Researcher: The binder covers a patch of strands and adjoining loops on a Halohasta protein annotated as a Tat (twin-arginine translocation) pathway signal sequence.

The target is MVRHPISRRSLLATTAAGVAGLAGCTSAGEGDCRTAFDGIATVDISSMEIYDIEAAAGQRLYLNFRRLDGPRASLSVFGPNEESLLRLQNVDRLERVFEVSEPGTYSVVTRNESTDGSGRWETTVTVYRGWCGDVF

The starting nanobody is EVQLVESGGGLVQPGGSLRLSCAASGFTLGRRVLAWFRQAPGKEREFVAESFGSYVLGYGASVVGRFTMSRDDSKNTVYLQMNSLRAEDTAVYYCAANRRSRSSGSYAYWGQGTLVTVSS

The predicted pose of the binder on its target:
């Protein structure tokens, strides 16, 4: 059973290895699917948000980004070895799945490269194995 | 307590080169956003270069192709190699780092700057 809301980076690192997709331990189905974070941030000019996600090999990361107000974002995703998995500019909305082959810390970076003012952006990252009812 | 100390500034002729250093103490560089900015007298601060860890995220339009950002983890130091220098590159150069937190970061830590003068 997943007993904690999985919405914070440090908590996710603690519980990632304990999630099982088989009949054991009452964590089947939705137990294989946790929200690493979900929130709205106001990101000022020349500022950024960095979201670290702990993930194990065989998991997937589902990234959902949308701009609620202000300028569009520069959006990057880095793997555990600081390899670039995604780099986009002027993002209004994005849904993307990443396969996790290398275990460790993945980072989502949202940056305000505009001169137009603060961006109000919503970012959700879901970590899962197999199927995730909250995403699909 | 995070400290960033720039060095390597000085007087150089147009077309010349300099390498600036930014030594960090109180933390390891790690998975942080590090940046170089510059400010010429009477002008607003201008973005120069930015990285996440060892990955360079971008350069300012005025310096792309001439400046290279890098780092040496064993010395906990970030570098800015400046080539083909021009008079308009004259400025105080600043190193900056985000506050490494669980949820967000903006540039919270700044060095005192190092002066670069490009003059014939």
């Amino acid at each position: 059973m997943v007993r904690h809301p999985i919405s914070r980076r440090s908590l996710l690192a603690t519980t990632a290895a304990g999630v099982a997709g088989l009949a054991g331990c009452t964590s089947a189905g939705e137990g294989d699917c946790r929200t690493a974070f979900d929130g709205i941030a106001t990101v000022d000019i020349s500022s950024m948000e960095i979201y670290d996600i702990e993930a194990a090999a065989g998991q997937r990361l589902y990234l959902n980004f949308r701009r609620l107000d202000g300028p569009r974002a520069s959006l990057s995703v880095f793997g555990p070895n600081e390899e670039s998995l995604l780099r986009l500019q002027n993002v209004d909305r994005l849904e993307r799945v990443f396969e996790v082959s290398e275990p460790g810390t993945y980072s989502v970076v949202t940056r305000n490269e505009s001169t137009d003012g603060s961006g109000r952006w919503e970012t959700t990252v879901t970590v899962y194995r197999g199927w995730c009812g909250d995403v699909f | 307590e995070v400290q960033l100390v720039e060095s390597g500034g000085g007087l150089v002729q147009p077309g010349g080169s300099l390498r600036l250093s930014c030594a960090a103490s109180g933390f390891t560089l790690g998975r942080r956003v590090l940046a170089w900015f510059r400010q010429a007298p009477g002008k607003e601060r201008e973005f120069v270069a930015e990285s996440f860890g060892s990955y360079v995220l971008g350069y300012g339009a005025s310096v792309v192709g001439r400046f290279t950002m890098s780092r040496d983890d064993s010395k906990n130091t970030v570098y800015l190699q400046m080539n083909s220098l021009r008079a308009e590159d004259t400025a105080v150069y600043y190193c900056a780092a985000n506050r490494r937190s669980r949820s967000s970061g903006s540039y919270a830590y700044w060095g005192q700057g190092t002066l670069v003068t490009v003059s014939s």

Modeller: All structures and outcomes here are predictions, with nothing measured experimentally. Numbering runs sequentially along each chain, without an antibody scheme. Each round changes the template, meaning the best binder so far.

Researcher: What does S54F do? In the binder's CDR2, S54 hydrogen-bonds through its backbone to target E82.

Modeller: The predicted effect is strongly negative, with no reliable pose. A hydrophobic ring may be poorly suited to this acidic loop.

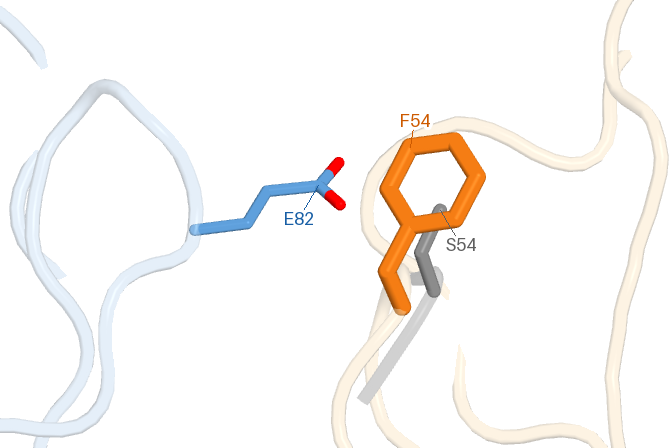
S54F beside target E82, with the old side chain gray, the new one orange and target residues blue. Here and below, any dashes link polar atoms that lie close in one sampled model; the discussion ignores those that don't recur across predictions.

Researcher: And R31H+F52G? CDR1's R31 hydrogen-bonds to target S107 and the backbones of G79, P80 and T105. CDR2's F52 rests against target I50, F78, S107 and V109.

Modeller: Sharply negative: the binder has no convincing predicted placement. Histidine lacks arginine's reach and glycine removes the ring, so either could be responsible.

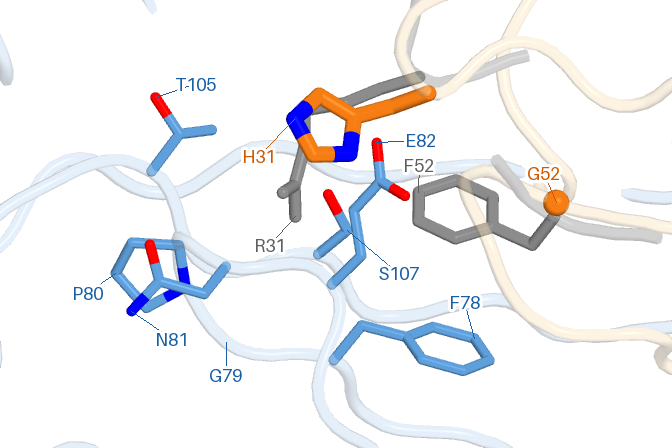
R31H+F52G overlaid on the template's pose, near target F78, P80, T105 and S107.

Researcher: What about Y55H+L57I in CDR2? Y55 contacts target F78, S84 and R87. L57 contacts target F78 and R111, and its backbone bonds to R87.

Modeller: The pair has a large negative predicted effect and leaves the pose uncertain. Reshaping two neighbours of target F78 together may spoil the fit.

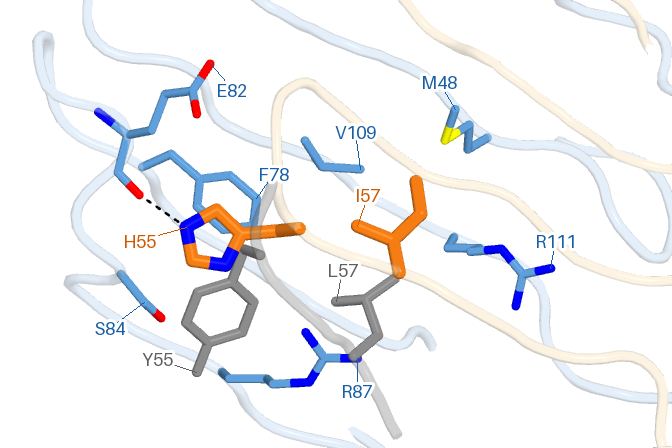
Y55H+L57I with target F78, S84, R87 and R111.

Researcher: Take F52S+S103L. F52 has the same contacts, and CDR3's S103 grazes target E49 and I50.

Modeller: The prediction is heavily negative, without a dependable pose. Serine probably leaves the hydrophobic patch uncovered, though the leucine could also interfere.

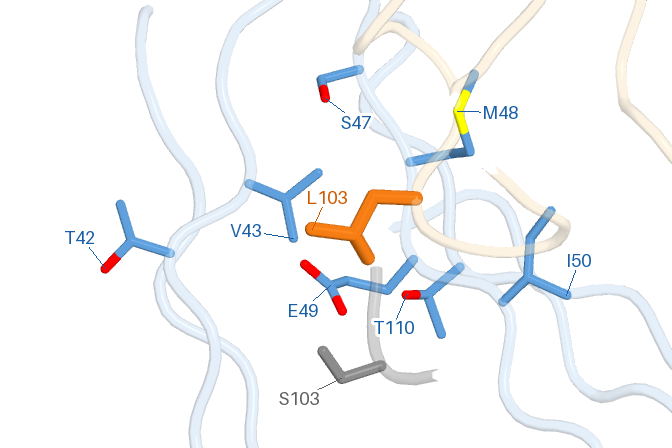
S103L overlaid on the template's pose, near target M48, E49 and I50.

Researcher: How about F52D+Y107H? Alongside the ring at 52, this replaces CDR3's Y107, which leans on target M48.

Modeller: Strongly negative, and no clear pose is predicted. Burying a charge against target I50, F78 and V109 is likely costly, but the histidine's share is unknown.

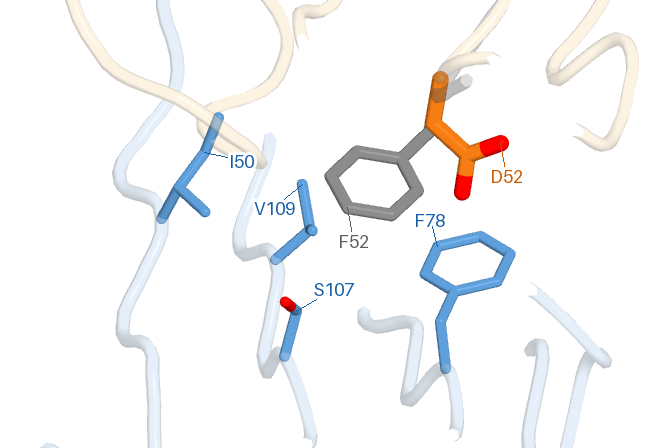
F52D overlaid on the template's pose, among target I50, F78, S107 and V109.

Researcher: F52H+R100K keeps a ring at 52 and a charge in CDR3, where R100 forms a salt bridge with target D52. What happens?

Modeller: The predicted effect is steeply negative, with the placement unresolved. Histidine may be too polar for F52's seat, and lysine may not reproduce the bridge.

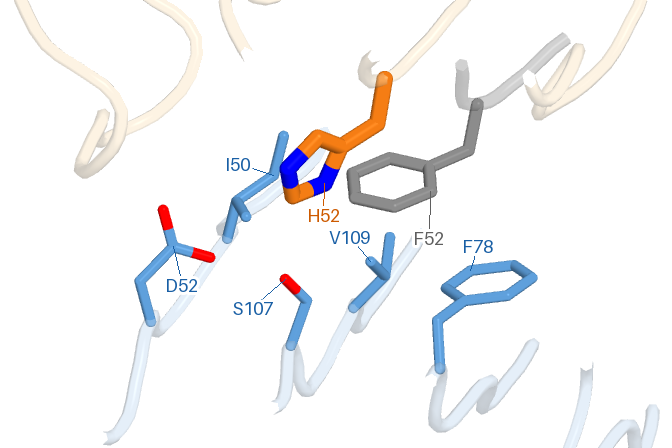
F52H with target I50, D52, F78, S107 and V109.

Researcher: And F52L+G58I? Leucine keeps 52 hydrophobic, while CDR2's G58 only brushes target R87.

Modeller: These come out very negative, with no trustworthy predicted pose. Leucine may not substitute for a flat ring, or isoleucine may crowd a place suited to glycine.

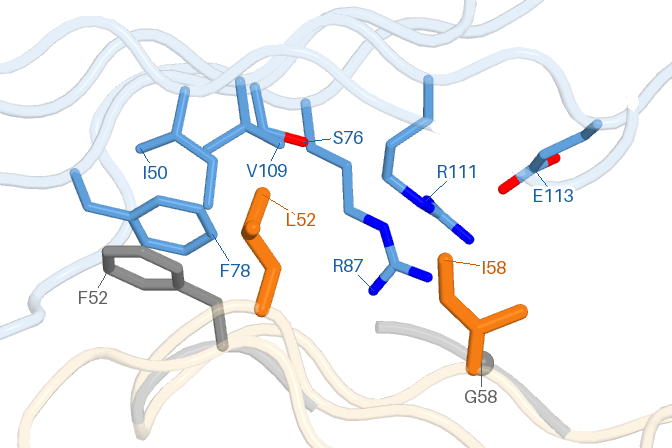
F52L+G58I overlaid on the template's pose, near target I50, F78, R87 and V109.

Researcher: What does G30R bring? In CDR1, G30 makes only faint contact with target E82.

Modeller: A positive predicted effect, so it joins the template. R30 hydrogen-bonds to the backbone of target P80, and binder R31 gains a backbone bond to target E82. The long side chain seems to help fasten CDR1 to this loop.

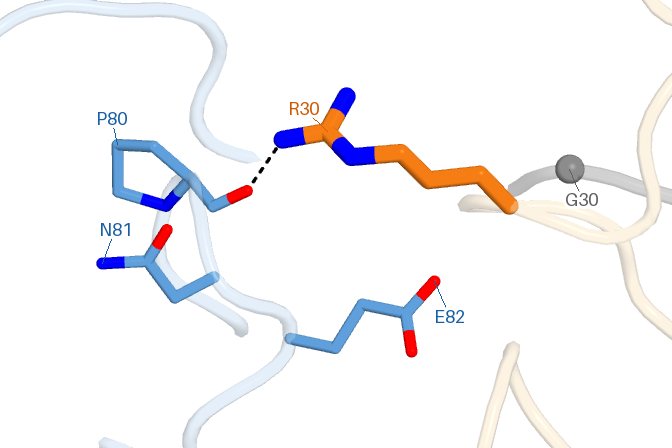
G30R beside target P80, N81 and E82.

Researcher: Now F52A+G53N, both in CDR2. F52 sits against target F78, S107 and V109, and G53 skims target E82.

Modeller: The modelled effect is strongly negative, with no settled pose. Alanine probably leaves a gap, and asparagine may strain the loop.

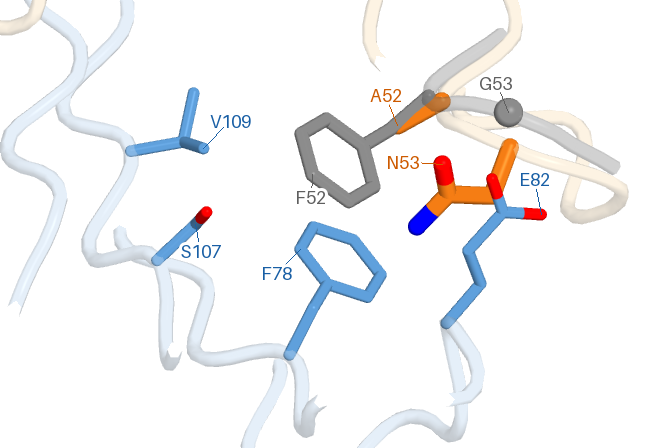
F52A+G53N overlaid on the template's pose, near target F78, E82, S107 and V109.

Researcher: What of R31G+L57Y? R31 bonds to target E82, T105 and S107. L57 still touches target F78 and R111, with its backbone bond to R87.

Modeller: A large negative effect is predicted, and the pose is unreliable. Glycine gives up the side-chain bonds, while tyrosine may be too bulky. Their contributions cannot be separated.

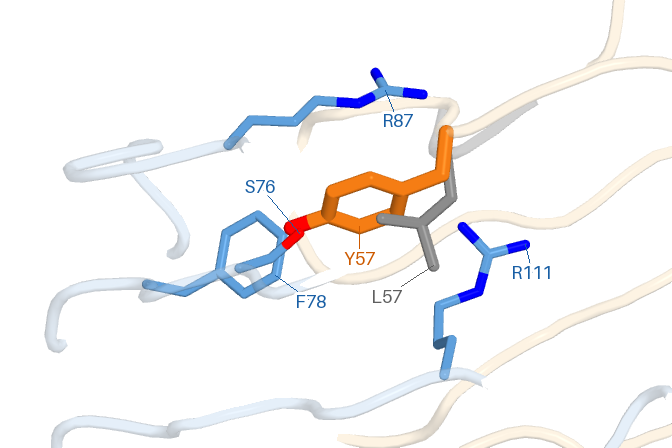
L57Y overlaid on the template's pose, near target S76, F78, R87 and R111.

Researcher: And L57M+S106Q? L57 has those same partners, and CDR3's S106 lies at the fringe of target S47 and M48.

Modeller: Together their predicted effect is positive, and both are kept. M57 lies against target F78 and R87, retaining the backbone bond, and Q106 meets target S47. The pose shifts: binder F52 trades target V109 for E82, binder Y55 loses a hydrogen bond to target R87, and binder Y107 leaves target M48. Flexible methionine may ease the fit, but neither change is isolated.

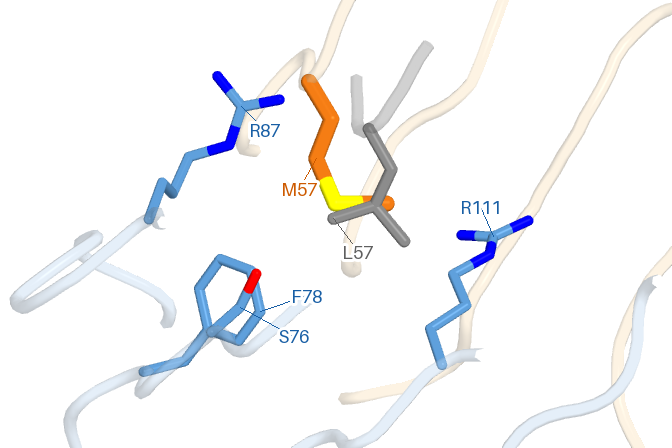
L57M with target S76, F78, R87 and R111.

Researcher: Consider S54R+Y55H. S54 now hydrogen-bonds to target E82 through both backbone and side chain. Y55 touches target F78, S84 and R87.

Modeller: The prediction is positive, and the template takes both. R54 forms a salt bridge with target E82 and bonds to the backbones of N81 and E82. H55 stays on target F78 and also bonds to E82's backbone.

The pose moves again, bringing binder F47 onto target S46 and binder E50 onto target M48. Binder R31 loses its bond to target P80, F52 its contact with target E82, and M57 its bond to target R87. Compared with S54F, this suggests that charge matters more than size at 54. Y55H is evidently tolerable in this setting, unlike alongside L57I.

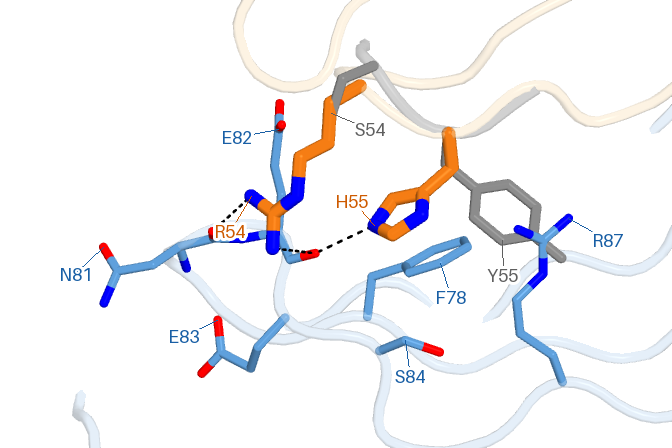
S54R+Y55H with target F78, N81, E82 and R87, the old binder overlaid on the new pose.

Researcher: How does F52H+S104F fare? F52 covers target I50, F78 and S107. CDR3's S104 touches target M48 and bonds to its backbone through both backbone and hydroxyl.

Modeller: Its predicted effect is severely negative, with no credible pose. Position 52 becomes more polar and 104 loses its hydroxyl, and either might unseat the binder.

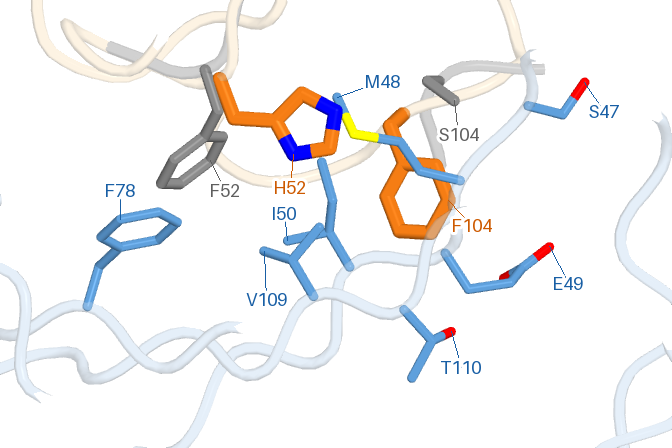
F52H+S104F overlaid on the template's pose, near target M48, I50 and F78.

Researcher: What about M57L+S103G? M57 now contacts target M48, F78 and V109, with a backbone bond to R111. S103 rests on target E49.

Modeller: The predicted effect is about neutral, so the template stands. L57 has similar contacts, with target R111 replacing V109. G103 makes a backbone-to-backbone bond with target I50, while binder F52 loses touch with that residue. Gains and losses may cancel, and leucine and methionine both appear acceptable at 57.

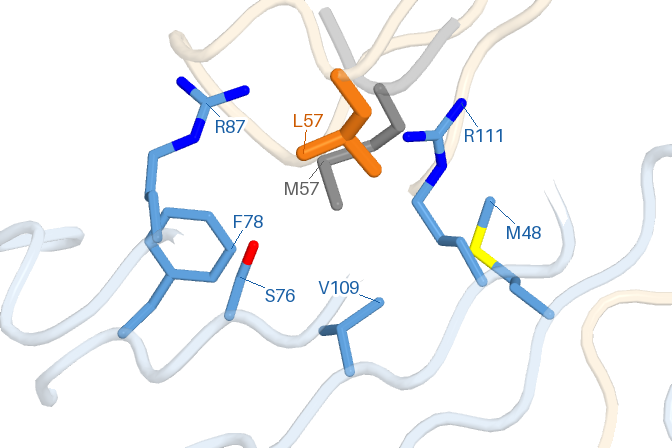
M57L with target M48, F78, V109 and R111.

Researcher: And L34M+R102Y? CDR1's L34 has no consistent target contact, and CDR3's R102 just reaches target I50.

Modeller: Positive in the prediction, and both carry forward. Y102 settles against target M48 and I50, while M34 still has no consistent partner. An aromatic ring plausibly suits that hydrophobic pair better than a charge, although M34 could contribute indirectly.

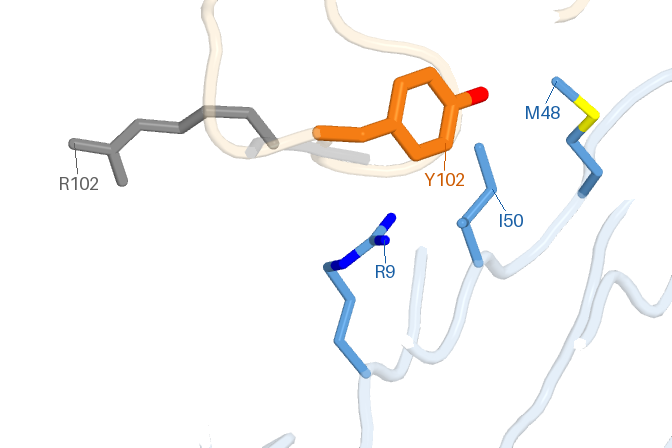
R102Y with target M48 and I50, the old binder overlaid on the new pose.

Researcher: Which design is best overall?

Modeller: The one with G30R+L34M+S54R+Y55H+L57M+R102Y+S106Q. It is predicted to be far better than the start, with a confidently modelled interface.

Its sequence is EVQLVESGGGLVQPGGSLRLSCAASGFTLRRRVMAWFRQAPGKEREFVAESFGRHVMGYGASVVGRFTMSRDDSKNTVYLQMNSLRAEDTAVYYCAANRRSYSSGQYAYWGQGTLVTVSS

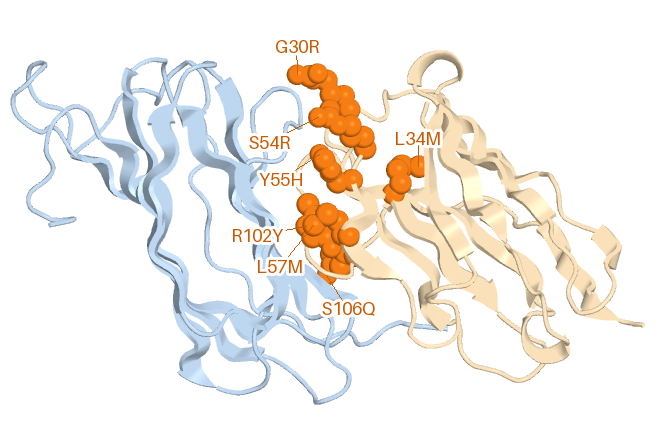
The final complex, with the target pale blue, the binder pale orange and side chains that differ from the start as orange spheres.

Researcher: So what does this target want from a binder?

Modeller: The predictions favor hydrophobic cover over target M48, I50, F78 and V109, supplied by phenylalanine at binder 52, methionine or leucine at 57, and tyrosine at 102, with help from V33 and H55.

Around that core, they favor charged and polar partners. Arginines at binder 30, 31 and 54 hold the target loop from G79 to E82, and R31 also reaches target D52, T105 and S107. Framework R71 adds a salt bridge to target E82, binder E50 pairs with target R111, and binder S104 bonds to target M48's backbone.

They argue against phenylalanine at binder 54 and against replacing F52 or R31. Every variant lacking either residue fares far worse, although each carries a second change, so that warning remains an inference.